Editing a minibinder against a winged helix-turn-helix regulator

The target is a winged helix-turn-helix transcriptional regulator from Actinomycetes.

Target sequence: MLDRIGTKWTSMAVKVLAEAHPQEVRFAELRRRMAGVSQKMLSVTLRGMVRDGLVARRVEPTVPPRVHYRLTDLGLSLEGPLSAIRNWAEEHMAEIDHANARADDLPPDA

Starting binder: MSERDRLLSQLRALLEEVEELLKEEEASEGGDSEKLKKDLEKIKKRMKKFEEIAENIDNISEEDKDELDYEYTELDWKYDELEERKRRREAQ

Here is the predicted structure of the unmutated complex.
């Protein structure tokens, strides 16, 4: 469970869907708002979130059909924790980058 | 026929082939595990080709995007279910 909800794409999907809530979001719009996500990775992410009860999928019977996504109540409750993690990462990125630079200077067997 | 129209036709053909393979596996319920493995590889190859073309195609209408997104996600999720079925059988 934690390894699924802790992914970059799950965190971004929750953010985008929470910002639109209660309005539903189409697949193409999610893809546009999730910078760098591939079609495959978005499909995998959404399937996992639907299976876990975090996202609801609705097929609109237009021609062609349209697929809409929204957070469930459970999914919406996840935005707070994920937002806190994102904020922490943004605040400490310089420290993390500095530590990585020092690690890159270490010999392989040290 | 424009290069875009050719690529769209190719994208649609790939999804039709995947759909046909998925229907065959659905109809054979609990079928030969070697055939399941072979069919999953065929599906994976075609899905990957679709993804490569879709990532690089330009100037797709919103209607075409909606159609391709719907079809792709439906088939990708069915493929995922077959992969899960294969993993369960291998774990037994």
């Amino acid at each position: 469970m934690l390894d699924r909800i802790g992914t970059k794409w799950t965190s971004m999907a929750v953010k985008v869907l929470a910002e639109a809530h209660p309005q539903e979001v189409r697949f193409a719009e999610l893809r546009r708002r999730m910078a760098g996500v591939s079609q495959k990775m978005l499909s995998v992410t959404l399937r996992g979130m639907v299976r876990d009860g975090l996202v609801a999928r609705r097929v609109e019977p237009t021609v062609p059909p349209r697929v809409h996504y929204r957070l469930t109540d459970l999914g919406l409750s996840l935005e707070g924790p994920l937002s806190a993690i994102r904020n922490w990462a943004e605040e400490h990125m310089a420290e993390i980058d500095h530590a990585n630079a020092r690690a890159d200077d270490l010999p392989p067997d040290a | 026929m424009s290069e875009r129209d050719r690529l769209l036709s190719q994208l649609r053909a790939l999804l039709e082939e995947v759909e046909e393979l998925l229907k065959e596996e659905e109809a054979s319920e609990g079928g030969d595990s070697e055939k399941l493995k072979k069919d999953l590889e065929k599906i994976k190859k075609r899905m990957k080709k679709f993804e490569e073309i879709a990532e690089n195609i330009d100037n797709i209408s919103e209607e075409d995007k909606d159609e391709l997104d719907y079809e792709y996600t439906e088939l990708d999720w069915k493929y995922d279910e077959l992969e899960e079925r294969k993993r369960r059988r291998e774990a037994q």

All structures and binding outcomes here are computed predictions, with no affinity measurements behind them.

Design 1. Q: In the starting binder, E62 forms a salt bridge with target R26, D66 pairs with target R26 and R66, and E67 rests on target P64. What does E62G+D66E+E67I do? A: Predicted binding is weaker, so the starting binder remains the parent. I67 still meets target P64, but G62 makes no lasting contact and E66 pairs only with target R26. Lost charge pairing may contribute.

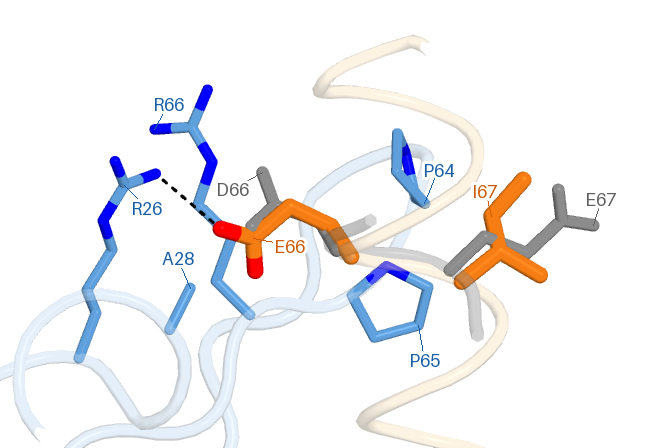
D66E+E67I near target R26, P64 and R66, with old side chains gray, new ones orange and target residues blue. Throughout, dashed lines are the polar contacts of just the one model drawn; the text counts only contacts that most of the models share.

Design 2. Q: What follows from D66N+D76P, when binder D66 pairs with target R26 and R66, and D76 bonds with target K40 and S43? A: The modelled interface deteriorates sharply. No reliable binding arrangement emerges. Both edits remove a negative charge, and proline probably disrupts helix 3, the binder's main contact helix.

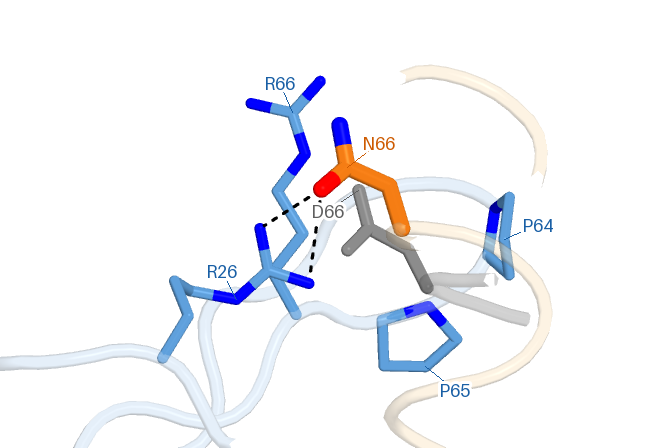
D66N with target R26, P64 and R66.

Design 3. Q: Binder E67 touches target P64, L68 has no stable partner, and W77 hydrogen-bonds to target S43 while lying against L46, R47, V50 and R57. How does E67W+L68N+W77M fare? A: Predicted binding is improved, and this becomes the parent. W67 covers target P64 and P65, N68 hydrogen-bonds to target Q39, and M77 retains target R47 and R57. The added ring packing and polar bonding may outweigh the contacts lost at 77, though no edit is isolated.

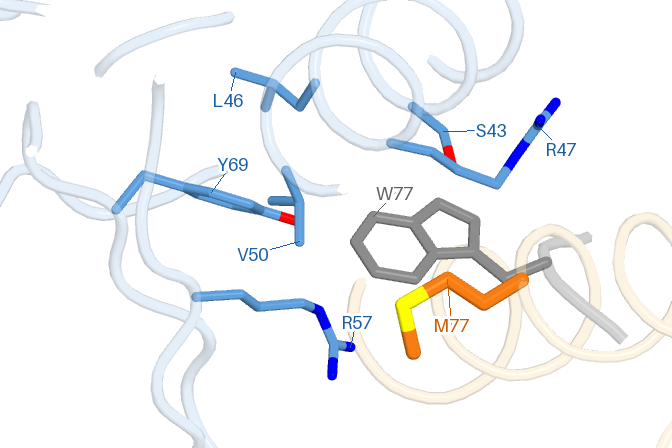
W77M among target S43, L46, R47, V50 and R57.

Design 4. Q: Binder D66 now contacts target R26 and P64, while E74 forms a salt bridge with target R57. What happens with D66R+E74S? A: The modelled interaction gets much weaker. The binder cannot be placed with confidence, plausibly because both edits take an acid away from a target arginine and one substitutes a repelling charge.

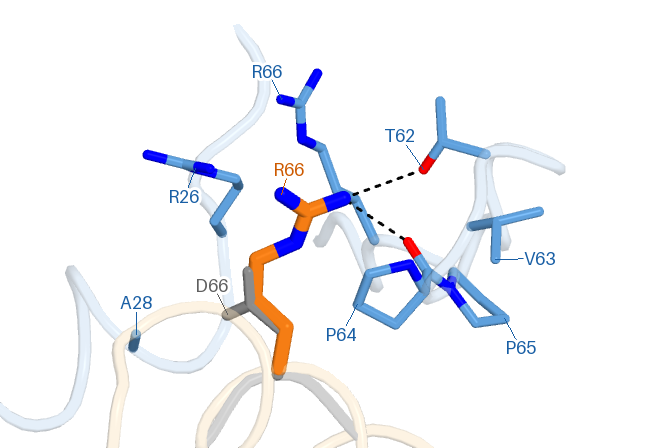
D66R with target R26, P64 and R66.

Design 5. Q: Binder Y72 lies against target Q39, K40 and S43, and D76 bonds with target S43 and R47. What comes of Y72K+D76T? A: Predicted binding is greatly reduced. There is no dependable bound structure to inspect, but lysine could repel target K40, and threonine cannot form the salt bridge to target R47.

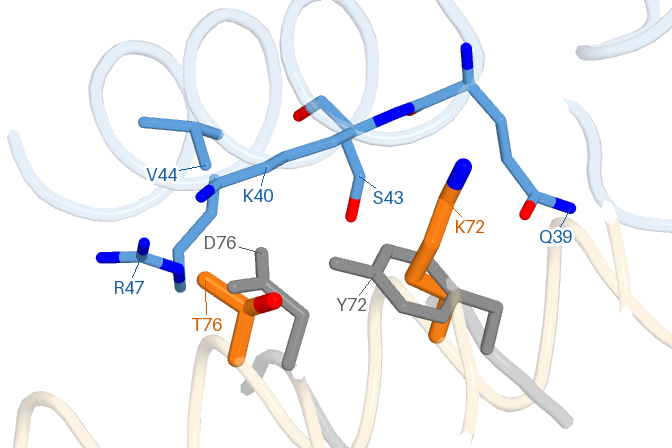
Y72K+D76T laid onto the parent's pose, near target Q39, K40, S43 and R47.

Design 6. Q: What is the effect of E63G+E84P, given that binder E63 touches target P64 and E84 pairs with target R51? A: Predicted binding is far weaker. G63 only grazes target P64, and P84 loses the salt bridge. Glycine and proline may also destabilize helix 3.

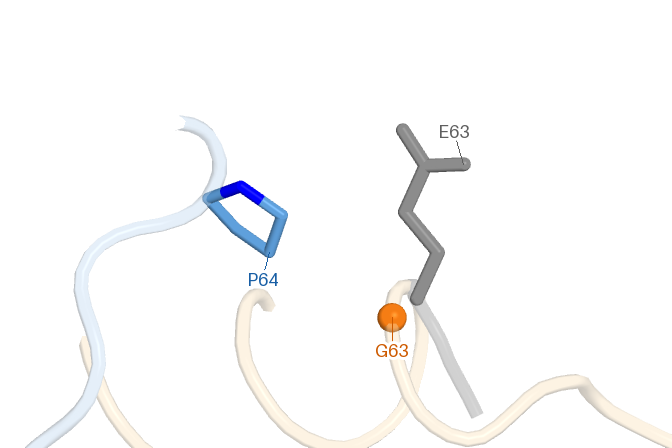
E63G beside target P64.

Design 7. Q: Binder N68 hydrogen-bonds to target Q39. What does N68Y do alone? A: The modelled interface deteriorates. Tyrosine scarcely meets target Q39 and the hydrogen bonding disappears, suggesting that a compact amide suits this glutamine better than a bulky ring.

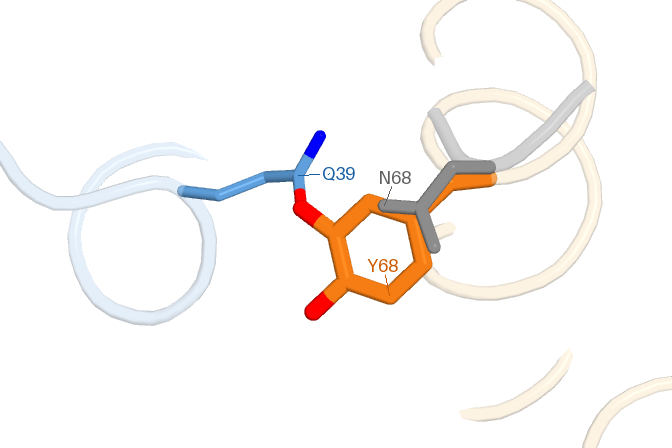
N68Y beside target Q39.

Design 8. Q: Binder D66 contacts target R26 and P64, and D76 bonds with target S43 and R47. How does D66Y+D76E compare? A: The modelled interaction gets far weaker. Y66 lies against target A28 and P64 but gives up the salt bridge, while E76 keeps target R47 and loses S43. Charge at 66, side-chain length at 76, or both may matter.

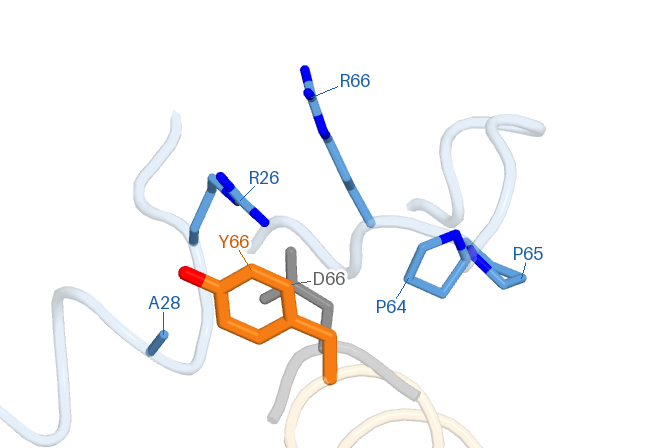
D66Y near target R26, A28 and P64.

Design 9. Q: Binder E51 pairs with target K40 and E84 with target R51, whose positive charge also lies near binder R87. What does E51G+E84V+R87E bring? A: Predicted binding is sharply reduced. Both salt bridges vanish, E87 finds no lasting partner, and binder N68 loses a hydrogen bond to target Q39. These losses probably exceed any benefit from relieving repulsion.

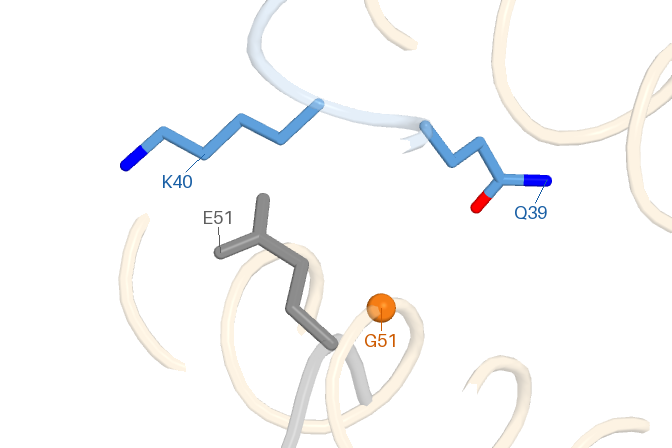
E51G near target Q39 and K40.

Design 10. Q: Binder Y70 sits on a nonpolar patch formed by target V59, P65 and V67. What about Y70W? A: Predicted binding is weaker. Tryptophan touches the same residues, and binder W67 additionally reaches target V63, so the contacts do not explain the decline.

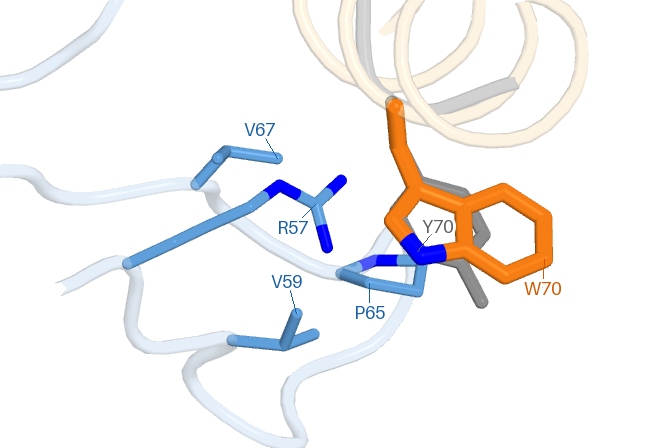
Y70W with target V59, P65 and V67.

Design 11. Q: Neither L8 in binder helix 1 nor D39 in helix 2 consistently touches the target. What results from L8F+D39E? A: The modelled interface improves, and both edits are carried forward. Neither new residue engages the target, and binder E51 loses its salt bridge to target K40, leaving the gain unexplained by contacts.

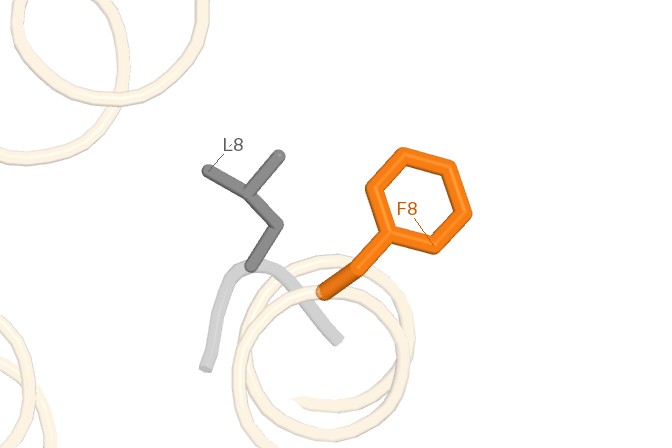
L8F with the old binder laid onto the new pose and no target residue close enough to draw.

Design 12. Q: In this parent, binder D66 pairs with target R26 and R66 and touches P64, while D80 pairs with target R47 and R51. Where does D66E+D80R lead? A: Predicted binding is essentially unchanged, and the parent stays. E66 keeps target R26 and P64, and R80 lies against target R47 despite their like charges. New contacts from binder E51 and E55 to target S38, Q39 and K40 may offset the lost salt bridges.

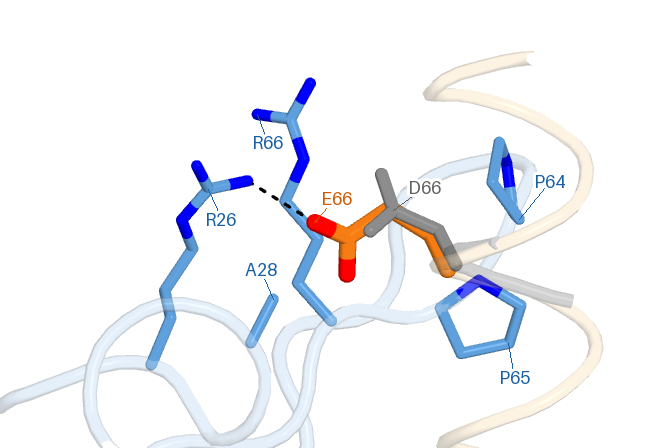
D66E near target R26, P64 and R66.

Design 13. Q: Binder A54 touches target Q39, N68 hydrogen-bonds to it, and M77 rests against target R47 and R57. How does A54V+N68L+M77V turn out? A: The modelled interface deteriorates markedly. V54 and L68 touch target Q39 without hydrogen bonding, and V77 no longer reaches target R57. The missing amide and the shorter reach at 77 are both plausible causes.

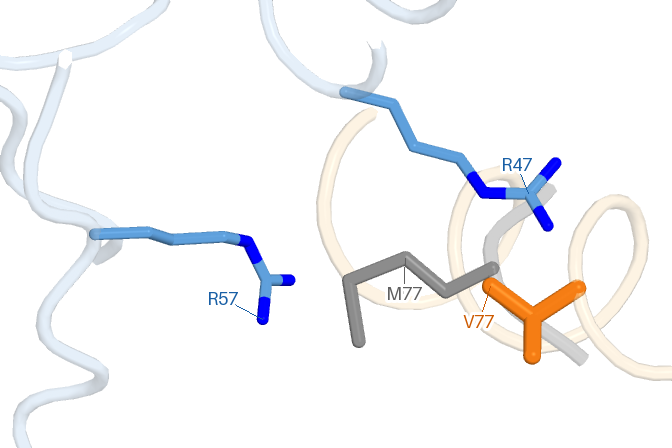
M77V with target R47 and R57.

Design 14. Q: What happens under D66S+Y70R, where binder D66 engages target R26, R66 and P64, and Y70 covers target V59, P65 and V67? A: Predicted binding is much weaker. No trustworthy complex emerges. Serine lacks the acid's charge, and arginine probably fits poorly on a nonpolar patch flanked by target arginines.

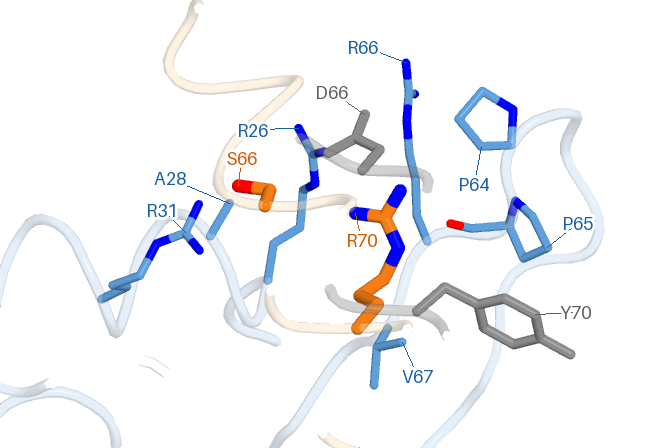
D66S+Y70R laid onto the parent's pose, near target R26, P65, R66 and V67.

Design 15. Q: Binder loop residue I57 grazes target R31, K65 has no stable partner, and D76 bonds with target S43 and R47. What does I57V+K65Q+D76S do? A: The modelled interaction gets much weaker. The binder shifts, with V57 out of contact, Q65 against target A28 and S76 only brushing target R47. Losing the aspartate's bonds is a likely contributor, though the shift complicates the reading.

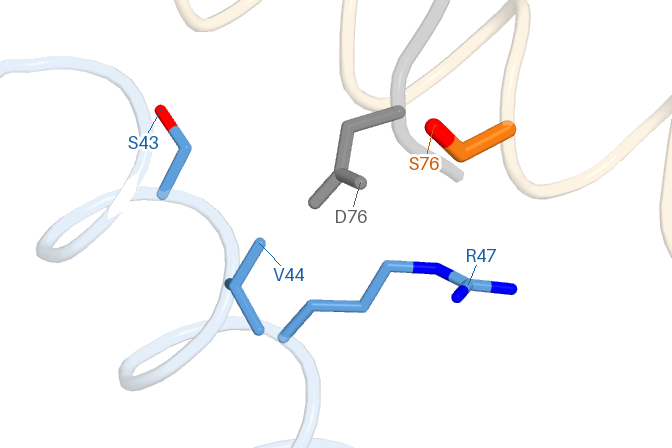
D76S near target S43, V44 and R47.

Design 16. Q: Binder I60 lies in a loop without lasting target contact. What follows from I60L? A: Predicted binding is stronger, and the edit is kept. L60 also stays off the target, but binder E51 regains its salt bridge to target K40 and E55 engages target S38 and the Q39 backbone. Binder A54 and D69 lose contacts with that glutamine. The loop may subtly reposition helix 2.

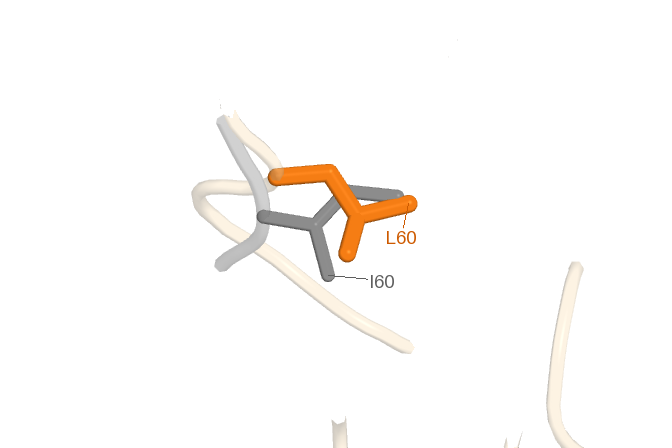
I60L, with no target residue close enough to draw.

Design 16 is the best overall. It carries L8F+D39E+I60L+E67W+L68N+W77M, its interface is confidently modelled, and predicted binding is far stronger than at the start.

Final binder: MSERDRLFSQLRALLEEVEELLKEEEASEGGDSEKLKKELEKIKKRMKKFEEIAENIDNLSEEDKDWNDYEYTELDMKYDELEERKRRREAQ

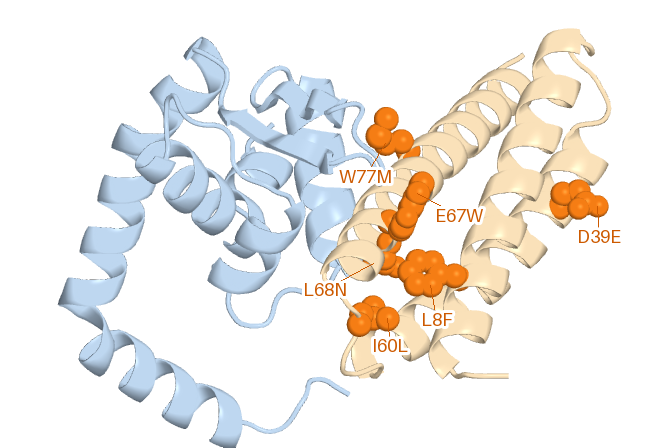
The final complex, with the target pale blue, the binder pale orange and side chains that differ from the start as orange spheres.

Against this target, the predictions favor a helix that presents acids to arginines: binder D66 to target R26, E74 to target R57, and D76 to target R47, with a hydrogen bond to S43. Every design replacing D76 has much weaker predicted binding, even with glutamate, although each carries other edits. Binder D80 pairs with target R47 and R51 but appears more tolerant.

Among these acids, the favored binder has W67 on target P64 and P65, tyrosine rather than tryptophan at 70 on target V59, P65 and V67, and a small amide at 68 for target Q39. Binder Y72 lies along target Q39, K40 and S43, and flexible M77 spans target R47 and R57. From helix 2, E51 and E55 add support, and edits away from the interface can also help. The predictions argue against proline or glycine in the contact helices, a bulky ring at 68, and combinations that strip away acids or put positive charge at 66, 70 or 72.